# Design review: a nanobody against a Puccinia phosphatidylethanolamine-binding protein

The nanobody covers a patch of the Puccinia phosphatidylethanolamine-binding protein made up mainly of a helix, a strand and the loop that follows that strand. The helix offers acidic and nonpolar side chains, while the loop presents valines, glycines and backbone groups available for hydrogen bonding.

Target sequence: MQIFRPAMVLAVCLLNPASAKSSHRRRDVCDVQNNDAALDACGMKKAFGGSTVYPELLANFSPKGALYVRYDNVVVGGAQQLAPNRVSAKPSLSMHFIQGPQSMSSKKFAALGIDYQPDGKLTKLFWLQPEMQVDRNTGAMTSTAAPIIPYKPPTPPQGTGTHEYVVLVFEEAGAGLSAFLAQNPHLKALLSGSFNLEDMLAHTQLRNSLVAGSFFKSTHQ

Starting nanobody (VHH, 123 residues): AVQLQASGGGFVQPGGSLRLSCAASGFTVDDYGMGWFRQAPGKEREFVSAILPGDGFTYYADSVKGRFTISRDNSKNTVYLQMNSLRAEDTATYYCAAAYTLALRRPEEVDYWGQGTQVTVSS

Residues are numbered sequentially along each chain, without an antibody numbering scheme. Every structure and outcome here is computed, and nothing has been measured. Each variant is compared with the baseline, meaning the best design up to that point.

## A103->S

Changing A103->S in the binder's CDR3 is predicted to boost binding. The alanine only grazes D40 on the target helix, whereas the serine hydrogen-bonds to it. A hydroxyl gives the carboxylate a partner while adding little bulk, which probably explains the gain. S103 joins the baseline.

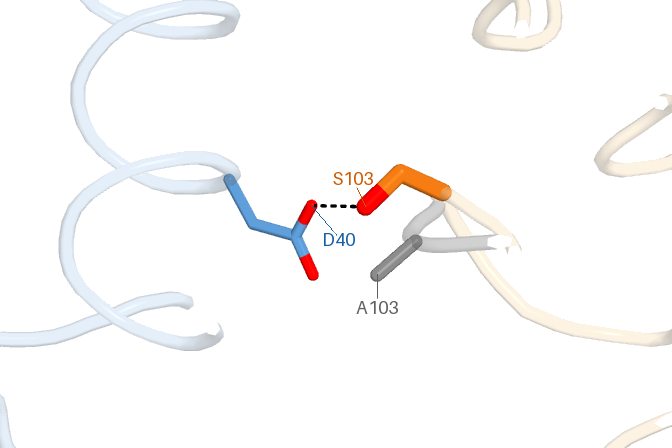
A103->S beside target D40, with the old side chain in gray, the new one in orange and the target in blue. In every panel, a dashed line is a polar contact in that particular model; the description keeps to bonds found in a majority of the models.

## D31->G

With D31->G in CDR1, predicted affinity falls sharply. Binder D31 rests against target V74, shares a backbone hydrogen bond with V75 and forms a salt bridge with R86. The glycine variant yields no reliable pose, so its contacts are unknown. Loss of the charge and a more flexible loop are both plausible causes. The baseline keeps D31.

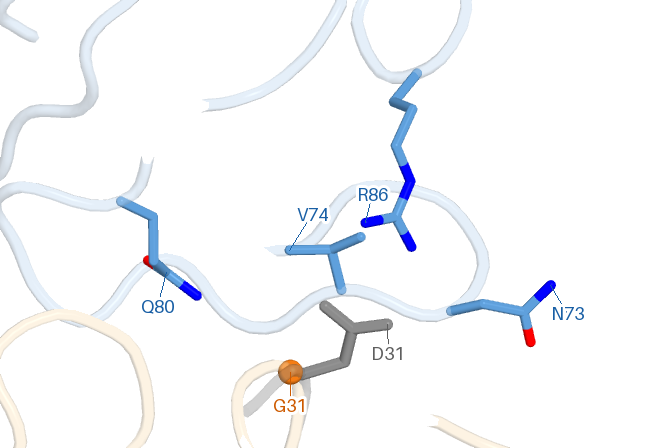
D31->G laid onto the earlier design's pose, with target N73, V74, Q80 and R86.

## P53->Y

The CDR2 variant P53->Y ranks far worse and is set aside. The proline lies against V75 in the target loop, and with tyrosine there the complex cannot be modelled with confidence. The large ring may not fit so close to the target, or CDR2 may depend on proline's rigidity.

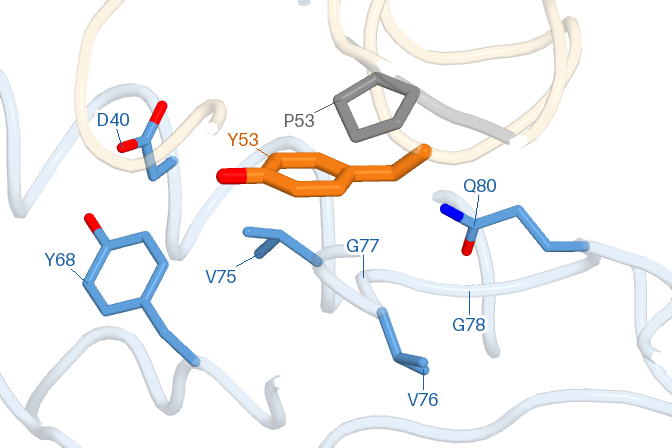
P53->Y with target D40, Y68, V75 to G78 and Q80.

## Y32->K and D55->A

Together, Y32->K in CDR1 and D55->A in CDR2 score far above the baseline. Binder Y32 hardly reaches target N73, while K32 hydrogen-bonds to its backbone. Binder A55 does what the aspartate does, leaning on target A47 and bonding backbone to backbone with G78, so those contacts need no carboxylate.

CDR3 adjusts as well. Binder Y100 gains a hydrogen bond to target N73 but gives up those to R70 and Y71, along with its contact with V74. Binder S103 adds a backbone hydrogen bond to target D40. The benefit could come from the lysine's bond, from removing a charge beside a nonpolar surface, or from both, and no variant separates them. Both changes are carried forward.

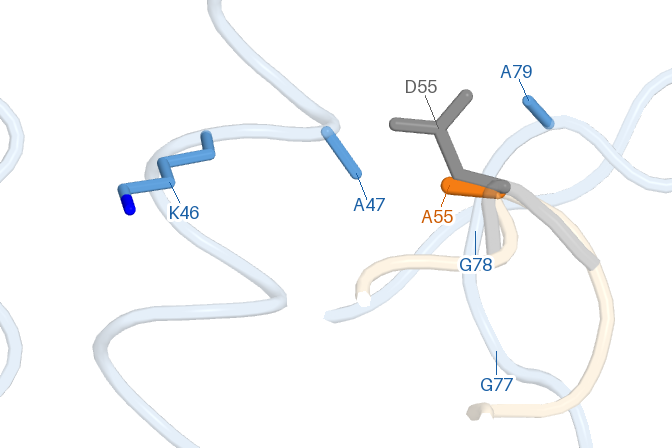
D55->A with target K46, A47, G77, G78 and A79.

## D31->T

D31->T is predicted to diminish binding greatly, and the baseline stands. Threonine preserves the contact with target V74 and the backbone bond with V75, but the salt bridge to R86 is gone. This points to the charge pair as the likely reason aspartate suits the position.

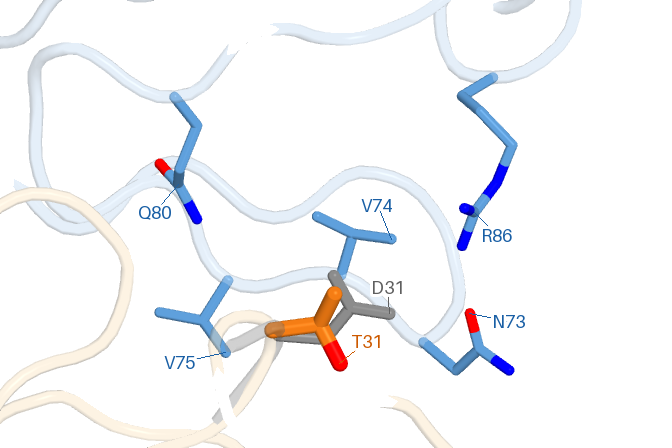
D31->T with target N73, V74, V75, Q80 and R86.

## Y100->N

Y100->N in CDR3 ranks about level with the baseline and is not adopted. The tyrosine lies against target R70, N73 and V75 and hydrogen-bonds to N73. Asparagine makes only a bond from its backbone to target R70. The ring's contacts seem to add little, or else the backbone bond makes up for them.

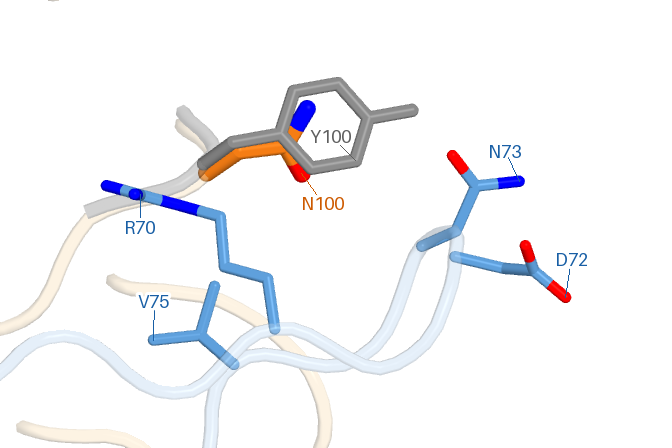
Y100->N with target R70, D72, N73 and V75.

## Y59->T

Predicted affinity holds roughly steady with Y59->T in CDR2. The tyrosine touches target L39 and hydrogen-bonds to its backbone. Threonine keeps the touch without the bond, and binder F57 also comes to rest on L39, perhaps compensating. With no clear gain, the baseline retains Y59.

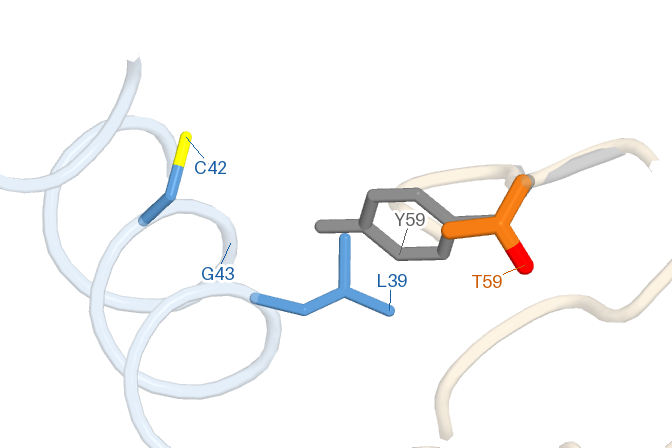
Y59->T with target L39, C42 and G43.

## Y100->D

The Y100->D variant scores far below the baseline and is dropped. Like asparagine, aspartate trades the tyrosine's contacts for a backbone bond to target R70, so contacts alone do not explain the difference. Because the two replacements are nearly the same size, negative charge is the likely problem. It may be repelled by nearby target D72, or be costly to remove from water.

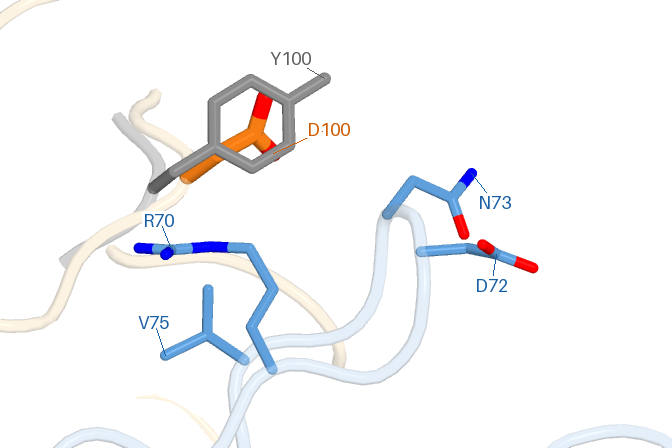
Y100->D with target R70, D72, N73 and V75.

## D31->Q

D31->Q ranks far worse, leaving the baseline as it is. In place of aspartate's defined hold on target V74, V75 and R86, there is no trustworthy placement of the binder. Glutamine is polar, but longer and uncharged. Glycine, threonine and glutamine all lack the charge that pairs with target R86, the simplest reading of their shared outcome.

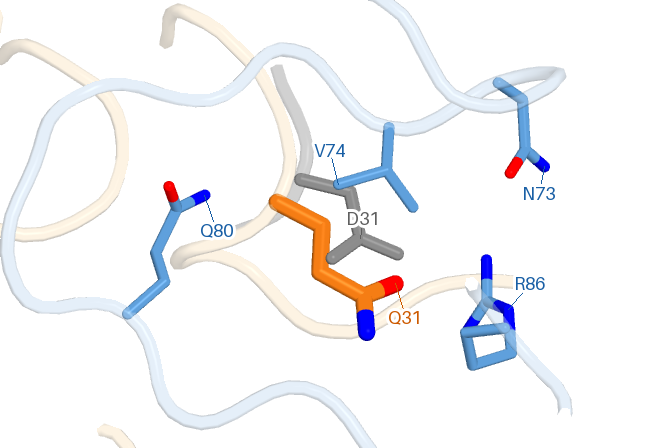
D31->Q with target N73, V74, Q80 and R86.

## D30->T

Predicted affinity falls with D30->T in CDR1, so D30 stays. Either residue bonds to target Q80 through its backbone, and the contacts leave the loss unexplained. Aspartate might help shape the loop or contribute a longer-range electrostatic attraction.

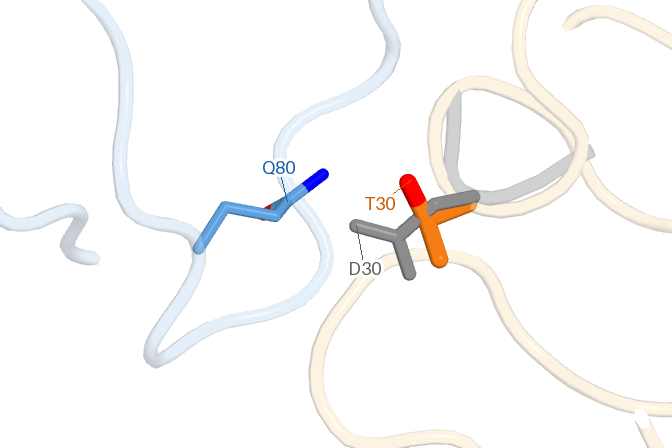
D30->T with target Q80.

## T101->W

T101->W in CDR3 is predicted to diminish binding by a wide margin. The threonine just brushes target V75, while tryptophan reaches target Y68 and S94. Elsewhere, binder P53 loses contact with target G77, and binder Y100 loses its hydrogen bond to target N73. The bulky ring may make its new contacts by displacing the surrounding loops. The baseline keeps T101.

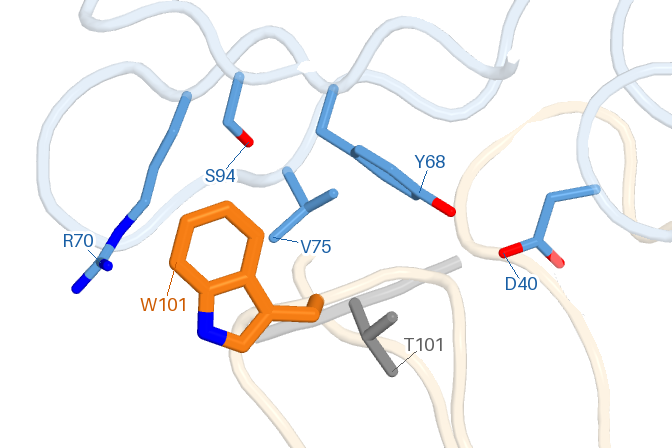
T101->W with target D40, Y68, R70, V75 and S94.

## G54->N and S103->K

Combining G54->N in CDR2 with S103->K in CDR3 puts the variant far below the baseline. Binder G54 sits at the edge of contact with target G77, G78 and Q80, and binder S103 bonds to target D40 through both backbone and side chain. The variant's pose is too uncertain to interpret. Asparagine may crowd the target loop, or lysine may be too long for serine's site despite a charge that complements D40. Either could be responsible, and neither is kept.

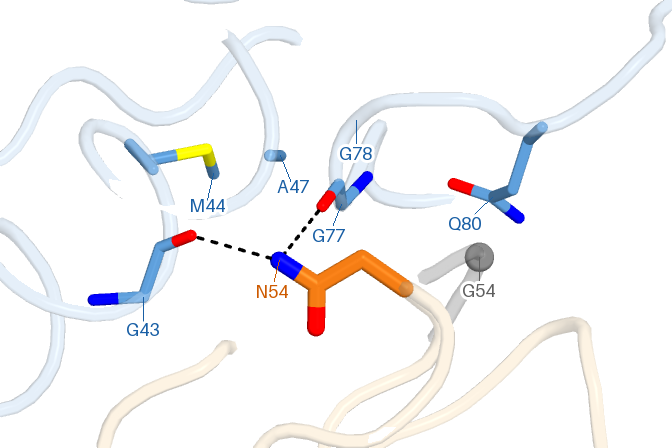
G54->N with target G43, M44, A47, G77, G78 and Q80.

## T101->L and L102->W

With T101->L and L102->W in CDR3, predicted affinity falls steeply. Binder L101 finds no lasting contact to replace threonine's faint one with target V75. Binder W102 keeps the leucine's contacts with target D40, Y68 and V75, extends to M44 and G77, and hydrogen-bonds to the V76 backbone. Target D40 gains a salt bridge from binder R105 but loses the backbone bond from binder S103.

The broader contact does not account for the result. Strain around the tryptophan or an unpartnered, greasy L101 could outweigh it, but the changes are not tested separately. Both are discarded.

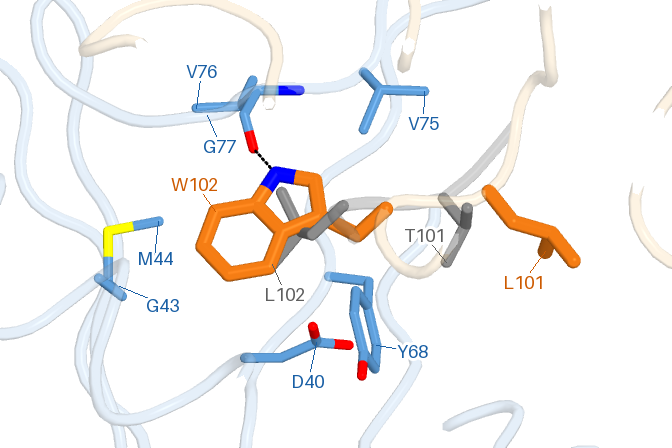
L102->W and T101->L with target D40, G43, M44, Y68 and V75 to G77.

## L52->F

Predicted affinity rises with L52->F in CDR2. In the baseline, the leucine has no consistent contact with the target, whereas phenylalanine settles against D40 and G43 on the target helix. Glycine leaves an open spot on a helix surface, which a flat ring plausibly covers well.

Around it, binder F57 picks up target L39, and binder L102 picks up target M44. Binder Y100 swaps its packing against target R70 for a backbone bond, and binder Y59 loses its hydrogen bond to target L39. F52 is carried forward.

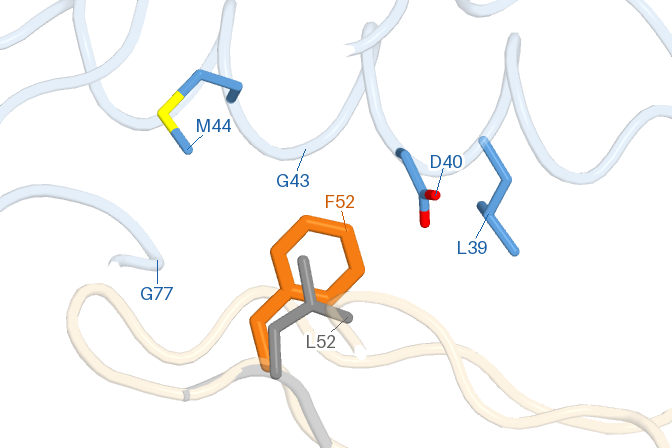
L52->F with target L39, D40, G43, M44 and G77.

## The resulting design

The best design of the series combines Y32->K, L52->F, D55->A and A103->S. It ranks far better than the start, and its interface is predicted with confidence.

Final sequence: AVQLQASGGGFVQPGGSLRLSCAASGFTVDDKGMGWFRQAPGKEREFVSAIFPGAGFTYYADSVKGRFTISRDNSKNTVYLQMNSLRAEDTATYYCAAAYTLSLRRPEEVDYWGQGTQVTVSS

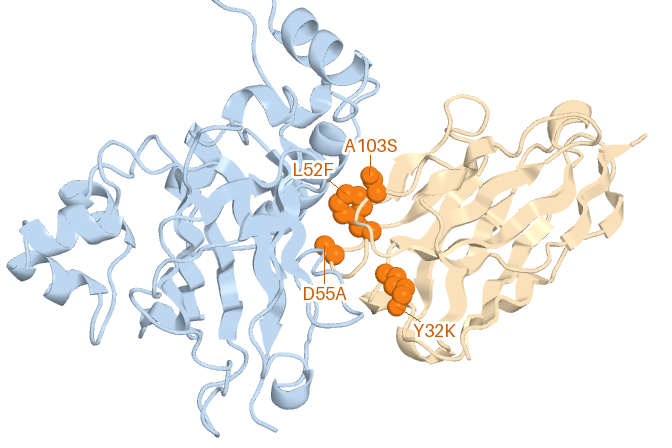
The whole final complex, with the target in pale blue, the binder in pale orange and the side chains that differ from the start as orange spheres.

## What this target wants from a binder

Along the target loop, the predictions favor aspartate at binder position 31, where it pairs with the target's V75 backbone and reaches R86. They also favor aspartate over threonine at binder position 30, and proline over tyrosine at 53. Binder K32 and A55 are favored as a pair, meeting the target backbone at N73 and G78.

On the target helix, the predictions favor an aromatic ring at binder position 52 over target G43, and a small hydrogen-bond donor at binder position 103 for target D40. Binder F57 and L102 supply nonpolar contact, and binder R105 and R106 form salt bridges with target D36, although none of these is tested alone. Binder position 59 tolerates threonine, and 100 tolerates asparagine.

The predictions argue against removing the binder's charge at 31, adding a negative charge at 100, or placing a large ring at 53 or 101. The pairs N54 with K103 and L101 with W102 are also disfavored. Added bulk appears to pay where it fills an open spot, as at 52, and extra contact alone is a poor guide to predicted affinity.